Substitutions in an antibody Fv designed against acyl carrier protein

The target is acyl carrier protein from Enterobacteriaceae.

Target sequence: MSVDDVKKSVFEILSEAKDIEISAINDDLLIEQLELDSLDLVEVVVMAKKKFGVTIVAEDFKDCVTVGHLCDIISKKKV

Starting Fv, with each chain numbered sequentially: VH: EVQLVESGGGLMRPGGSLKLSCAASGFTISEYLMSWVRQTPEKRLEWVAYIFRRKDLTYYADTEKGRFTISRDNAKNTLYLQLSSLKIEDTAMYYCVRDAYWDDDEYYWGQGTSVTVSS VL: DIKMTQSPSSMYASLGERVTFTCKASQDIKNYVSWFQQRPGKSPKTLIYRTSNLADGVPSRFSGSGSGQDYSLTISSLEYEDMGVYFCLQGYQLPGTFGGGTKLELK

Co-folded model of the target and the binder:
């Protein structure tokens, strides 16, 4: 899986979940600023499994501070 | 108070179709993770399908493999499960669930609707 | 999928006894465990979520504990209304998976 494909998919989820333009999203954006709840993160988990075949669990997010970290969780998972 | 009331179950032949409904009250179903869970005659509980808050994002158990469709009508605050190509092993009590997956909260269950598939 | 193993499949206990149900996960599930009670002829009802949090309206005689792969539900003093089947569920990874249940019978 490519890092760019992961970023595109994550940004689209966040854009739709929080009704913000994709252009306002970048790797350095803080997860806290987006006010994501657990169900928003579960949607990322479902996309990762369906699109990239990776399994993500709640513990994978424990050190996730930025949108870049969120993308890295998916990109670094083995299928 | 949270209430979930299922309906639409019945006796079917293999290969048939059936649409289950779940009327929700006390909360807005589009704001939560909703699921269908079934209980087999052997009393085993198995999840069947999830529907998420946004844009009909759905997730299905591998065993039903495209035969079932979860959906909702936000205006009616109602969740659906379309069962198609029914098999004898689909015989179960079907429960509508306000799912708490990663939430720090409890699961809420309906009363169930019975589906029996026999030849 | 994560397997949840409950044993035994049934047990007998007398009123007033302390009863403990156990559930073992096939991997560490980080305390994402819920417990459900199903009374005869009824739908499941949540007793415990996130290992040890008592669901609303559940009597304080119920408690949950555990970590890693091993989790327990305890009834401190069994009452007649506690008869039924008890299930555990992991909510750690999709899909959620249930234990096979333990039937509690009085006597």
């Amino acid at each position: 899986m490519s890092v760019d494909d992961v970023k595109k998919s994550v940004f689209e989820i966040l854009s739709e979940a929080k009704d913000i333009e994709i252009s306002a999203i970048n790797d350095d954006l803080l997860i806290e600023q987006l006010e994501l709840d657990s169900l928003d993160l579960v949607e990322v988990v479902v996309m990762a499994k369906k699109k990239f075949g990776v399994t993500i669990v709640a513990e994978d997010f424990k050190d996730c501070v930025t949108v870049g970290h969120l993308c890295d969780i998916i990109s670094k998972k083995k299928v | 108070e949270v209430q979930l009331v299922e309906s639409g179950g019945g006796l079917m032949r293999p290969g048939g179709s059936l649409k289950l409904s779940c009327a929700a009250s006390g909360f807005t179903i589009s704001e939560y993770l909703m699921s269908w869970v079934r209980q087999t005659p052997e009393k085993r509980l198995e999840w069947v399908a999830y529907i998420f808050r946004r844009k009909d994002l759905t997730y299905y158990a591998d065993t039903e493999k495209g035969r079932f469709t979860i959906s909702r009508d936000n205006a009616k605050n109602t969740l659906y499960l379309q069962l198609s190509s029914l098999k004898i092993e689909d015989t179960a009590m079907y429960y509508c669930v306000r799912d708490a997956y990663w939430d720090d909260d409890e699961y809420y269950w309906g009363q169930g609707t019975s589906v029996t598939v026999s030849s | 999928d994560i397997k949840m193993t409950q044993s035994p499949s049934s047990m007998y206990a007398s009123l007033g006894e302390r009863v403990t149900f156990t559930c073992k996960a096939s991997q560490d599930i980080k305390n994402y465990v819920s417990w459900f009670q199903q009374r005869p002829g009824k739908s499941p009802k949540t007793l415990i979520y996130r290992t040890s949090n008592l669901a609303d309206g559940v009597p304080s005689r119920f408690s949950g504990s555990g970590s890693g792969q091993d989790y327990s539900l305890t009834i401190s003093s069994l009452e007649y209304e506690d008869m039924g089947v008890y299930f555990c569920l992991q909510g750690y990874q999709l899909p959620g998976t249930f234990g096979g249940g333990t039937k509690l019978e009085l006597k």

All structures and binding changes described here are computed predictions, not laboratory measurements.

Step 1. The modeled complex suggests that heavy-chain F52H with light-chain Y32L loosens binding relative to the starting design. In that parent, heavy-chain Phe52 in CDR-H2 packs against target Val42, Glu43 and Val46, while light-chain Tyr32 in CDR-L1 rests on target Ala58. The variant cannot be placed reliably, so its contacts are unknown and neither substitution can be singled out.

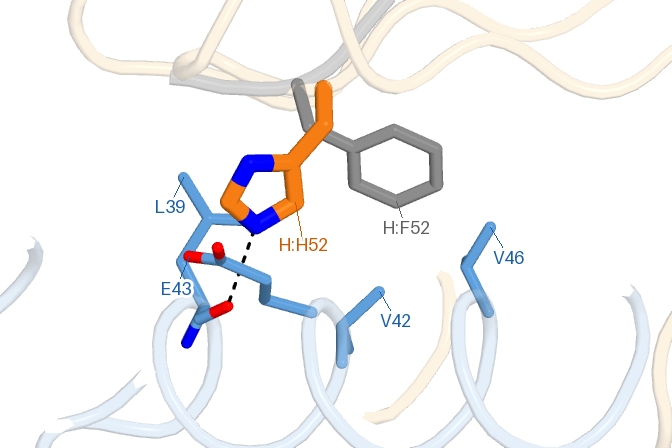
Heavy-chain F52H beside target Leu39, Val42, Glu43 and Val46, with the old side chain gray, the new one orange and target residues blue. Throughout, dashed lines are the polar contacts of just the one model drawn; the text goes by what most predictions agree on, which may be fewer bonds.

Step 2. Our model estimates that heavy-chain D56S boosts binding, and this variant becomes the parent. Neither Asp56 nor Ser56 in CDR-H2 holds a consistent contact with the target, so contacts do not explain the gain. Removing a negative charge may ease repulsion from this acidic protein, or serine may better suit the loop's shape.

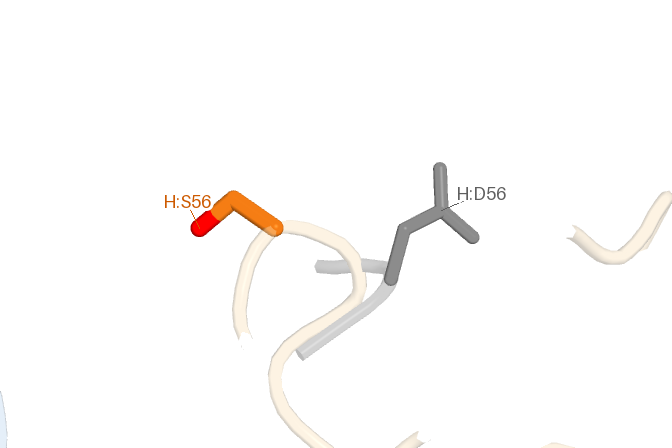
Heavy-chain D56S, with no target residue near enough to draw.

Step 3. With heavy-chain W102L in place, predicted binding is about the same as for the parent, which is retained. Trp102 in CDR-H3 spreads across target Val42, Val45, Val57, Ala58 and Phe61, whereas the smaller leucine keeps only Ala58. The hydrogen bond from light-chain Tyr92 to target Glu59 also disappears. New contacts may compensate: heavy-chain Asp104 hydrogen-bonds to target Ser38, and light-chain Leu94 meets target Val42.

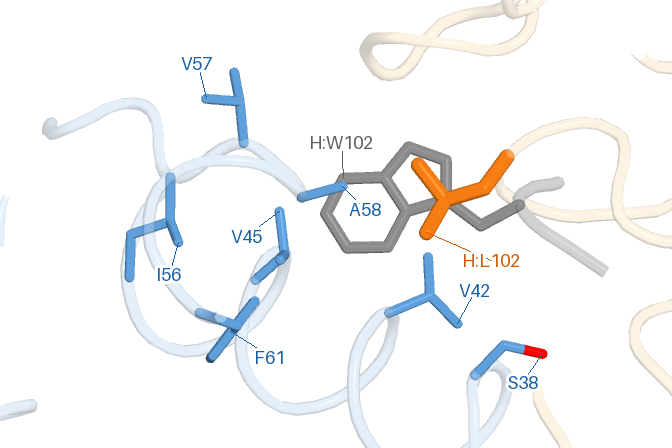
Heavy-chain W102L with target Val42, Val45, Val57, Ala58 and Phe61.

Step 4. Engineered into the parent, heavy-chain L33F/W102L is predicted to loosen binding greatly. Leu33 in CDR-H1 only grazes target Leu39 in the parent, and the variant has no dependable binding position. Because W102L alone is tolerated, the likely cause is the bulkier Phe33, either by itself or in combination with the loss of tryptophan.

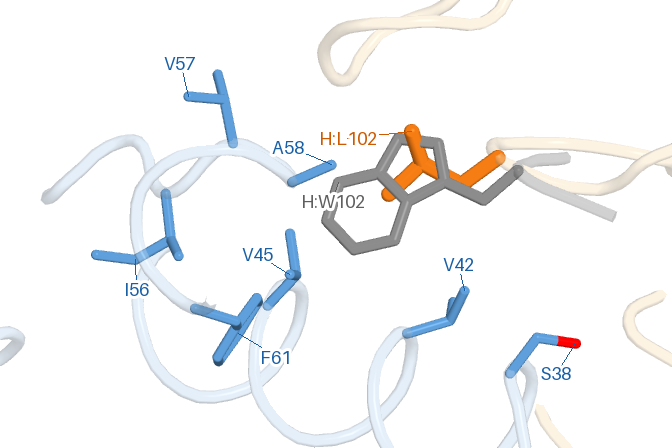
Heavy-chain W102L with target Ser38, Val42, Val45, Val57 and Phe61.

Step 5. For heavy-chain F52H alone, the prediction is weaker binding than the parent's. Histidine keeps target Val42 and Glu43 but gives up Val46, and the backbone hydrogen bonds from heavy-chain Arg53 and Arg54 to target Glu43 are lost. Heavy-chain Arg54 gains a salt bridge to target Glu43, Leu57 reaches target Met47, and Thr58 adds a hydrogen bond to target Lys50. These gains apparently do not offset a poorer fit of the polar ring against the helix.

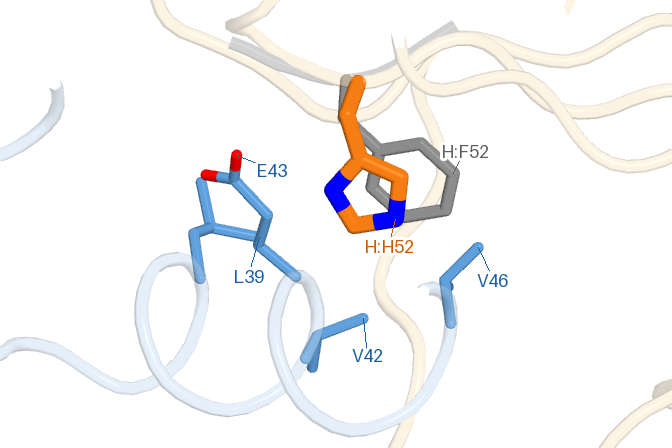
Heavy-chain F52H with target Leu39, Val42, Glu43 and Val46.

Step 6. The modeled complex suggests that light-chain Y32D/Y92D loosens binding sharply. In the parent, Tyr32 lies against target Ala58, and Tyr92 in CDR-L3 covers target Val57 and hydrogen-bonds to Glu59. The variant has no reliable placement. Aspartates plausibly remove nonpolar surface and bring like charges near Glu59, but their separate effects are unknown.

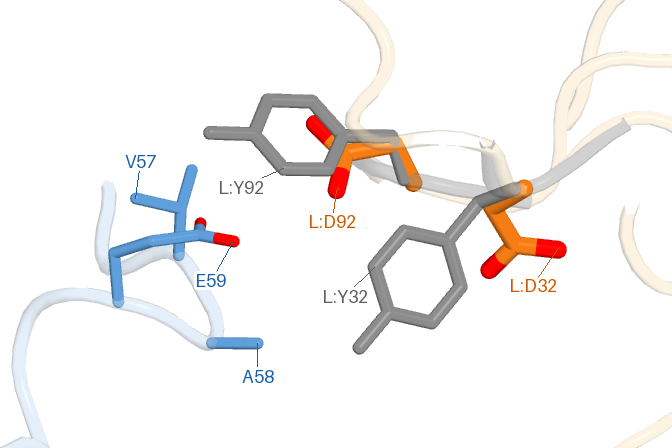
Light-chain Y32D/Y92D laid onto the parent's pose, with target Val57, Ala58 and Glu59.

Step 7. Our model estimates that heavy-chain F52T/K55L boosts binding, and both substitutions pass into the new parent. Thr52 gives up target Val42 but still packs against Glu43 and Val46, and adds a hydrogen bond to Glu43. Lys55 has no stable contact, whereas Leu55 lies against target Ile13, Glu16 and Glu43 and forms a backbone hydrogen bond with Glu43.

Nearby, heavy-chain Leu33 picks up target Val42, Leu57 reaches target Met47, and Arg54 trades its salt bridge with target Glu16 for packing on Ala17. Heavy-chain Tyr59 and Trp102 lose target Val46 and Val42, respectively. CDR-H2 appears to settle more closely against the target, although this step cannot divide the credit between the substitutions.

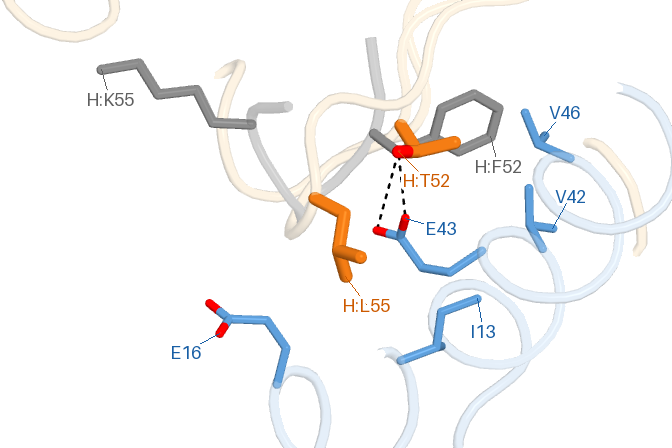
Heavy-chain F52T/K55L with target Ile13, Glu16, Val42, Glu43 and Val46.

Step 8. With heavy-chain L33F/W102L in the new parent, predicted binding is much weaker. Phe33 loses the contact that Leu33 makes with target Val42. Trp102 here covers target Leu41, Val45, Ile56, Val57, Ala58 and Phe61, but leucine merely brushes Val42 and Val46. The Fv shifts on the target, and light-chain Lys30 leaves target Glu59. As in step 4, the larger ring at position 33 may be hard to accommodate.

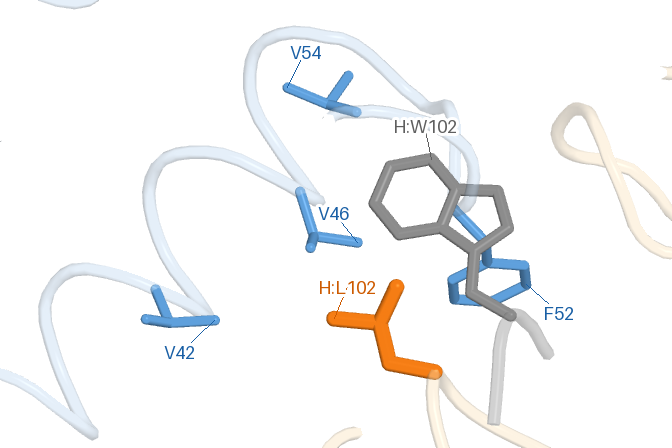
Heavy-chain W102L with the parent laid onto the new pose, showing target Val42, Val46, Phe52 and Val54.

Step 9. Engineered into the parent, heavy-chain Y101F/W102L is expected to preserve binding, and it is not carried forward. Tyr101 in CDR-H3 packs against target Val42, while Phe101 only skims Val42 and Val45. Leu102 leaves the tryptophan's broad patch and rests on Val42. Compensation may come from a salt bridge between heavy-chain Arg54 and target Asp19, and from packing of heavy-chain Asp103 on target Ser38 and light-chain Leu94 on target Lys49.

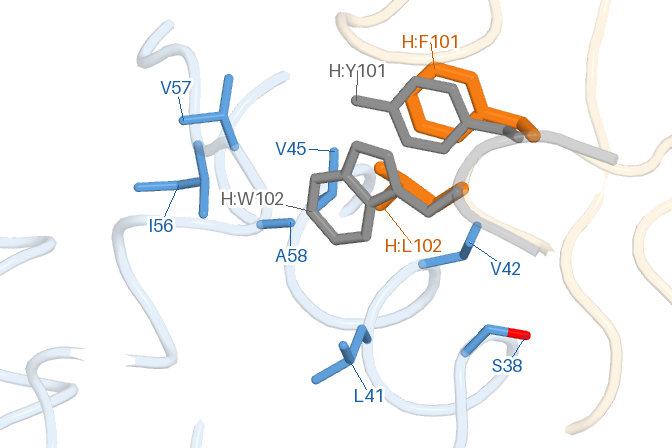
Heavy-chain Y101F/W102L with target Leu41, Val42, Val45, Val57 and Ala58.

Step 10. For heavy-chain W102L alone, the prediction is unchanged binding, and the parent stays. Leucine contacts target Val42 and Ala58, and heavy-chain Asp103 gains packing on target Ser38. A smaller hydrophobic side chain thus seems sufficient despite the tryptophan's wide reach. This again implicates Phe33, alone or together with Leu102, in step 8.

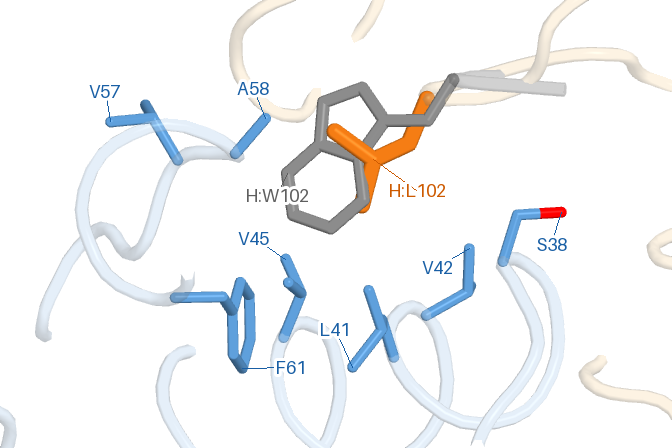
Heavy-chain W102L with target Leu41, Val42, Val45, Ala58 and Phe61.

Step 11. The modeled complex suggests that the heavy-chain reversion L55K loosens binding. Lysine packs against target Glu16 and forms a salt bridge with it, but loses the packing on Ile13 and Glu43 and the backbone hydrogen bond to Glu43. This isolates a benefit of Leu55 when Thr52 is present. Nonpolar packing here appears to be worth more than an ion pair, even between acidic residues.

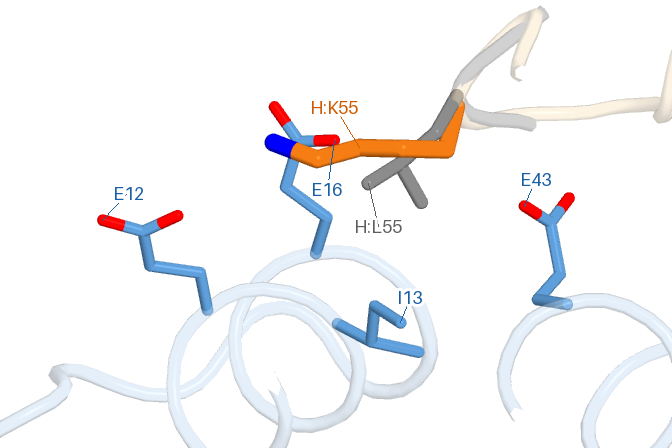
Heavy-chain L55K with target Glu12, Ile13, Glu16 and Glu43.

Step 12. Our model estimates that light-chain K30S does not change binding, so Lys30 is kept. In CDR-L1, the lysine packs against target Glu59, and serine replaces this with a hydrogen bond to the same residue. The position does not seem to need a positive charge.

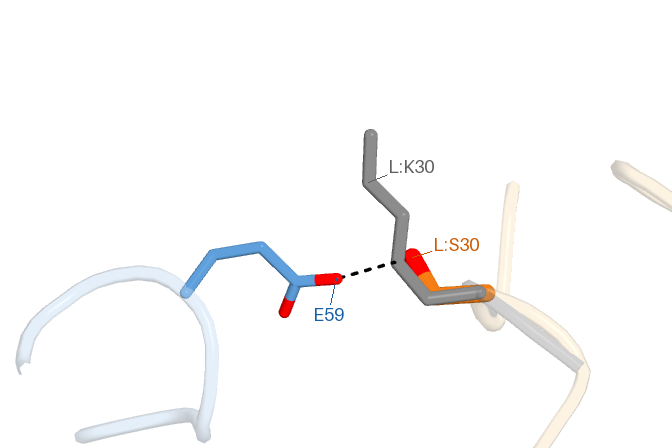
Light-chain K30S with target Glu59.

Step 13. With heavy-chain Y32F in place, predicted binding is about the same, and the parent is retained. Either ring at this CDR-H1 position makes only glancing contact with target Leu39, which suggests that the hydroxyl contributes little.

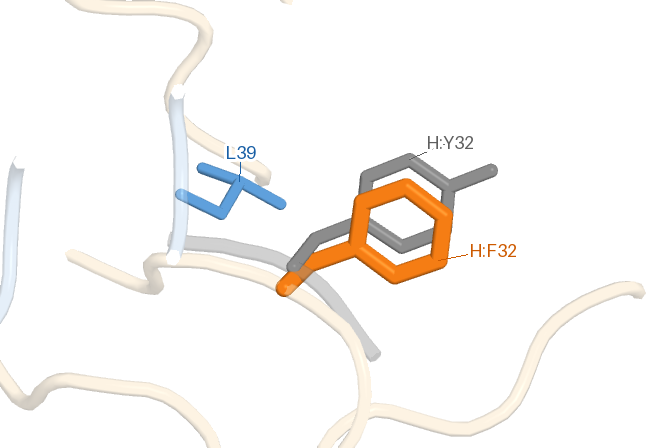
Heavy-chain Y32F with target Leu39.

Step 14. Engineered into the parent, heavy-chain Y59R with light-chain Y92D is predicted to loosen binding greatly. Arg59 in CDR-H2 packs against target Lys49 as tyrosine does, but pairs like charges. Light-chain Asp92 only brushes target Val57 and Ala58, where tyrosine packs against Val57. Heavy-chain Tyr50 gains target Val46, while Thr58 loses a hydrogen bond to target Lys50 and Trp102 loses target Ile56. Y92D also features in the large loss of step 6, but either substitution could be responsible here.

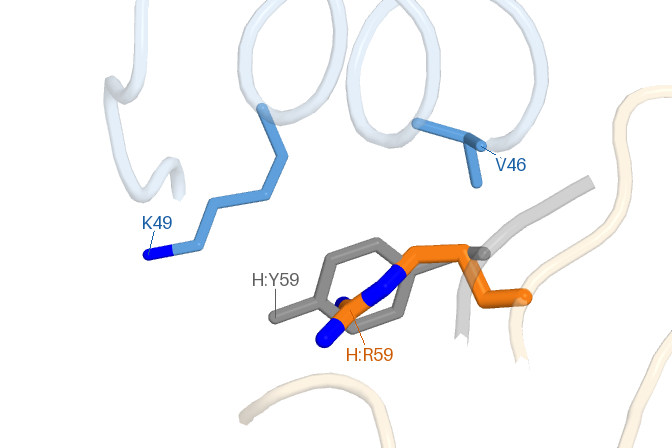
Heavy-chain Y59R with target Val46 and Lys49.

Step 15. For heavy-chain T52S, the prediction is much weaker binding. Serine keeps the hydrogen bond to target Glu43 and the contact with Val46, yet neither it nor heavy-chain Leu55 packs against Glu43 any longer. Heavy-chain Leu57 gains contact with target Lys50. Threonine's methyl group probably fills space and steadies the loop in a way that the hydroxyl alone cannot.

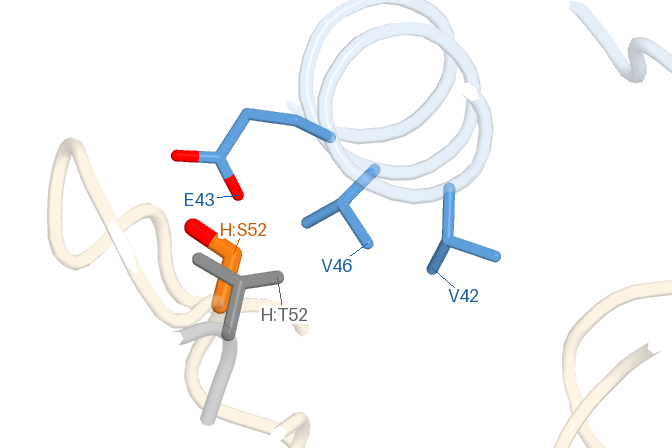
Heavy-chain T52S with target Val42, Glu43 and Val46.

Step 16. The modeled complex suggests that heavy-chain T58F with light-chain L94S loosens binding sharply. Heavy-chain Thr58 holds target Lys50 through backbone and side-chain hydrogen bonds, whereas phenylalanine only grazes Val46 and Lys50. Light-chain Leu94 in CDR-L3 lightly touches target Val45, Val46 and Lys49, and serine is similarly marginal at Lys49 and Thr55. Heavy-chain Tyr50 gains target Val46, but Trp102 loses target Ile56 and Asp103 loses its hydrogen bond to target Ser38. Lost polar anchoring and reduced hydrophobic cover could both contribute.

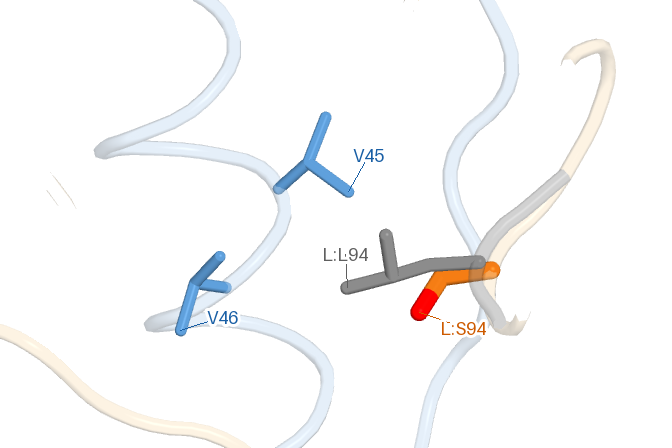
Light-chain L94S with target Val45 and Val46.

Step 17. Our model estimates that heavy-chain Y59W/D103Y diminishes binding. Trp59 does not maintain the tyrosine's contact with target Lys49. In CDR-H3, Tyr103 exchanges the aspartate's hydrogen bond to target Ser38 for packing on Ser38 and Leu39, and heavy-chain Trp102 again loses target Ile56. The added bulk apparently fails to repay these losses, though neither substitution is tested alone.

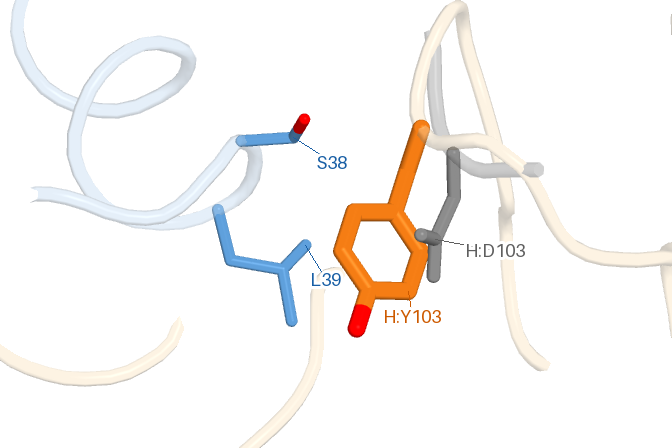
Heavy-chain D103Y with target Ser38 and Leu39.

Step 18. With heavy-chain T58E/Y59E in place, predicted binding is weaker than for the parent. Glu58 keeps only the backbone hydrogen bond to target Lys50. Glu59 leaves target Lys49 to pack against Lys50 and form a salt bridge with it. Heavy-chain Thr52 loses packing on target Glu43, Trp102 exchanges target Ile56 for Val42, and Tyr50 gains target Val46. The new ion pair may not make up for the disturbed packing and the extra negative charge facing an acidic protein.

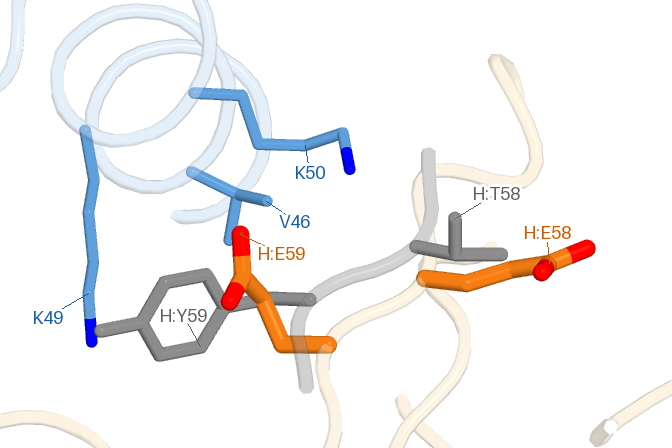
Heavy-chain T58E/Y59E with target Val46, Lys49 and Lys50.

The best design overall is the parent established in step 7, which carries heavy-chain F52T/K55L/D56S and the original light chain. It is predicted to bind far better than the starting design, and its interface is modeled with confidence.

Final Fv: VH: EVQLVESGGGLMRPGGSLKLSCAASGFTISEYLMSWVRQTPEKRLEWVAYITRRLSLTYYADTEKGRFTISRDNAKNTLYLQLSSLKIEDTAMYYCVRDAYWDDDEYYWGQGTSVTVSS VL: DIKMTQSPSSMYASLGERVTFTCKASQDIKNYVSWFQQRPGKSPKTLIYRTSNLADGVPSRFSGSGSGQDYSLTISSLEYEDMGVYFCLQGYQLPGTFGGGTKLELK

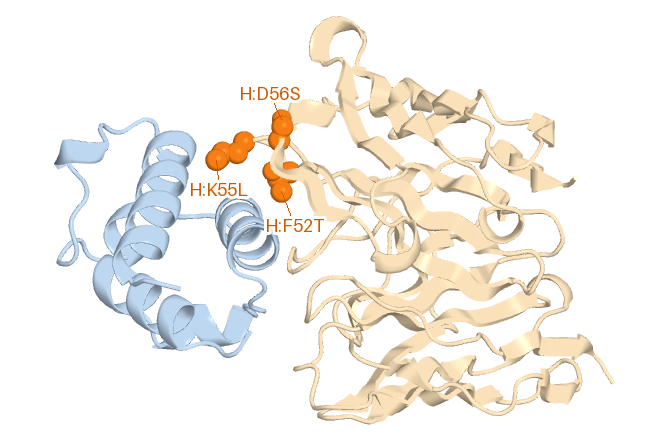
The final complex, with the target pale blue, the Fv pale orange and the side chains that differ from the start as orange spheres.

Against this target, the predictions favor a close fit of CDR-H2 around target Glu43 and Val46. Heavy-chain position 52 does best with threonine, which supplies both a hydroxyl and a methyl group, accompanied by leucine at position 55 against target Ile13 and Glu16. Serine is preferred to aspartate at heavy-chain position 56, without direct contact. Heavy-chain Arg53, never varied, forms salt bridges with target Asp37 and Asp40, and Leu57, also untested, covers target Val46 and Met47.

Around this core, the favored design keeps heavy-chain Leu33 on target Val42, Thr58 and Tyr59 at target Lys50 and Lys49, and Asp103 hydrogen-bonded to target Ser38. It also keeps light-chain Tyr32 and Tyr92 over target Ala58 and Val57, along with Leu94. Support for these residues comes only from paired substitutions. Heavy-chain position 102 accepts tryptophan or leucine on the target's hydrophobic patch, and heavy-chain Y32F and light-chain K30S are tolerated.

The predictions argue against histidine or serine at heavy-chain position 52 and lysine at position 55. With less certainty, they disfavor phenylalanine at heavy-chain position 33, aspartates near target Val57 to Glu59, and bulky or charged replacements at heavy-chain positions 58 and 59. Although the target is rich in charged residues, the models tend to favor well-fitted packing and hydrogen bonds over added salt bridges.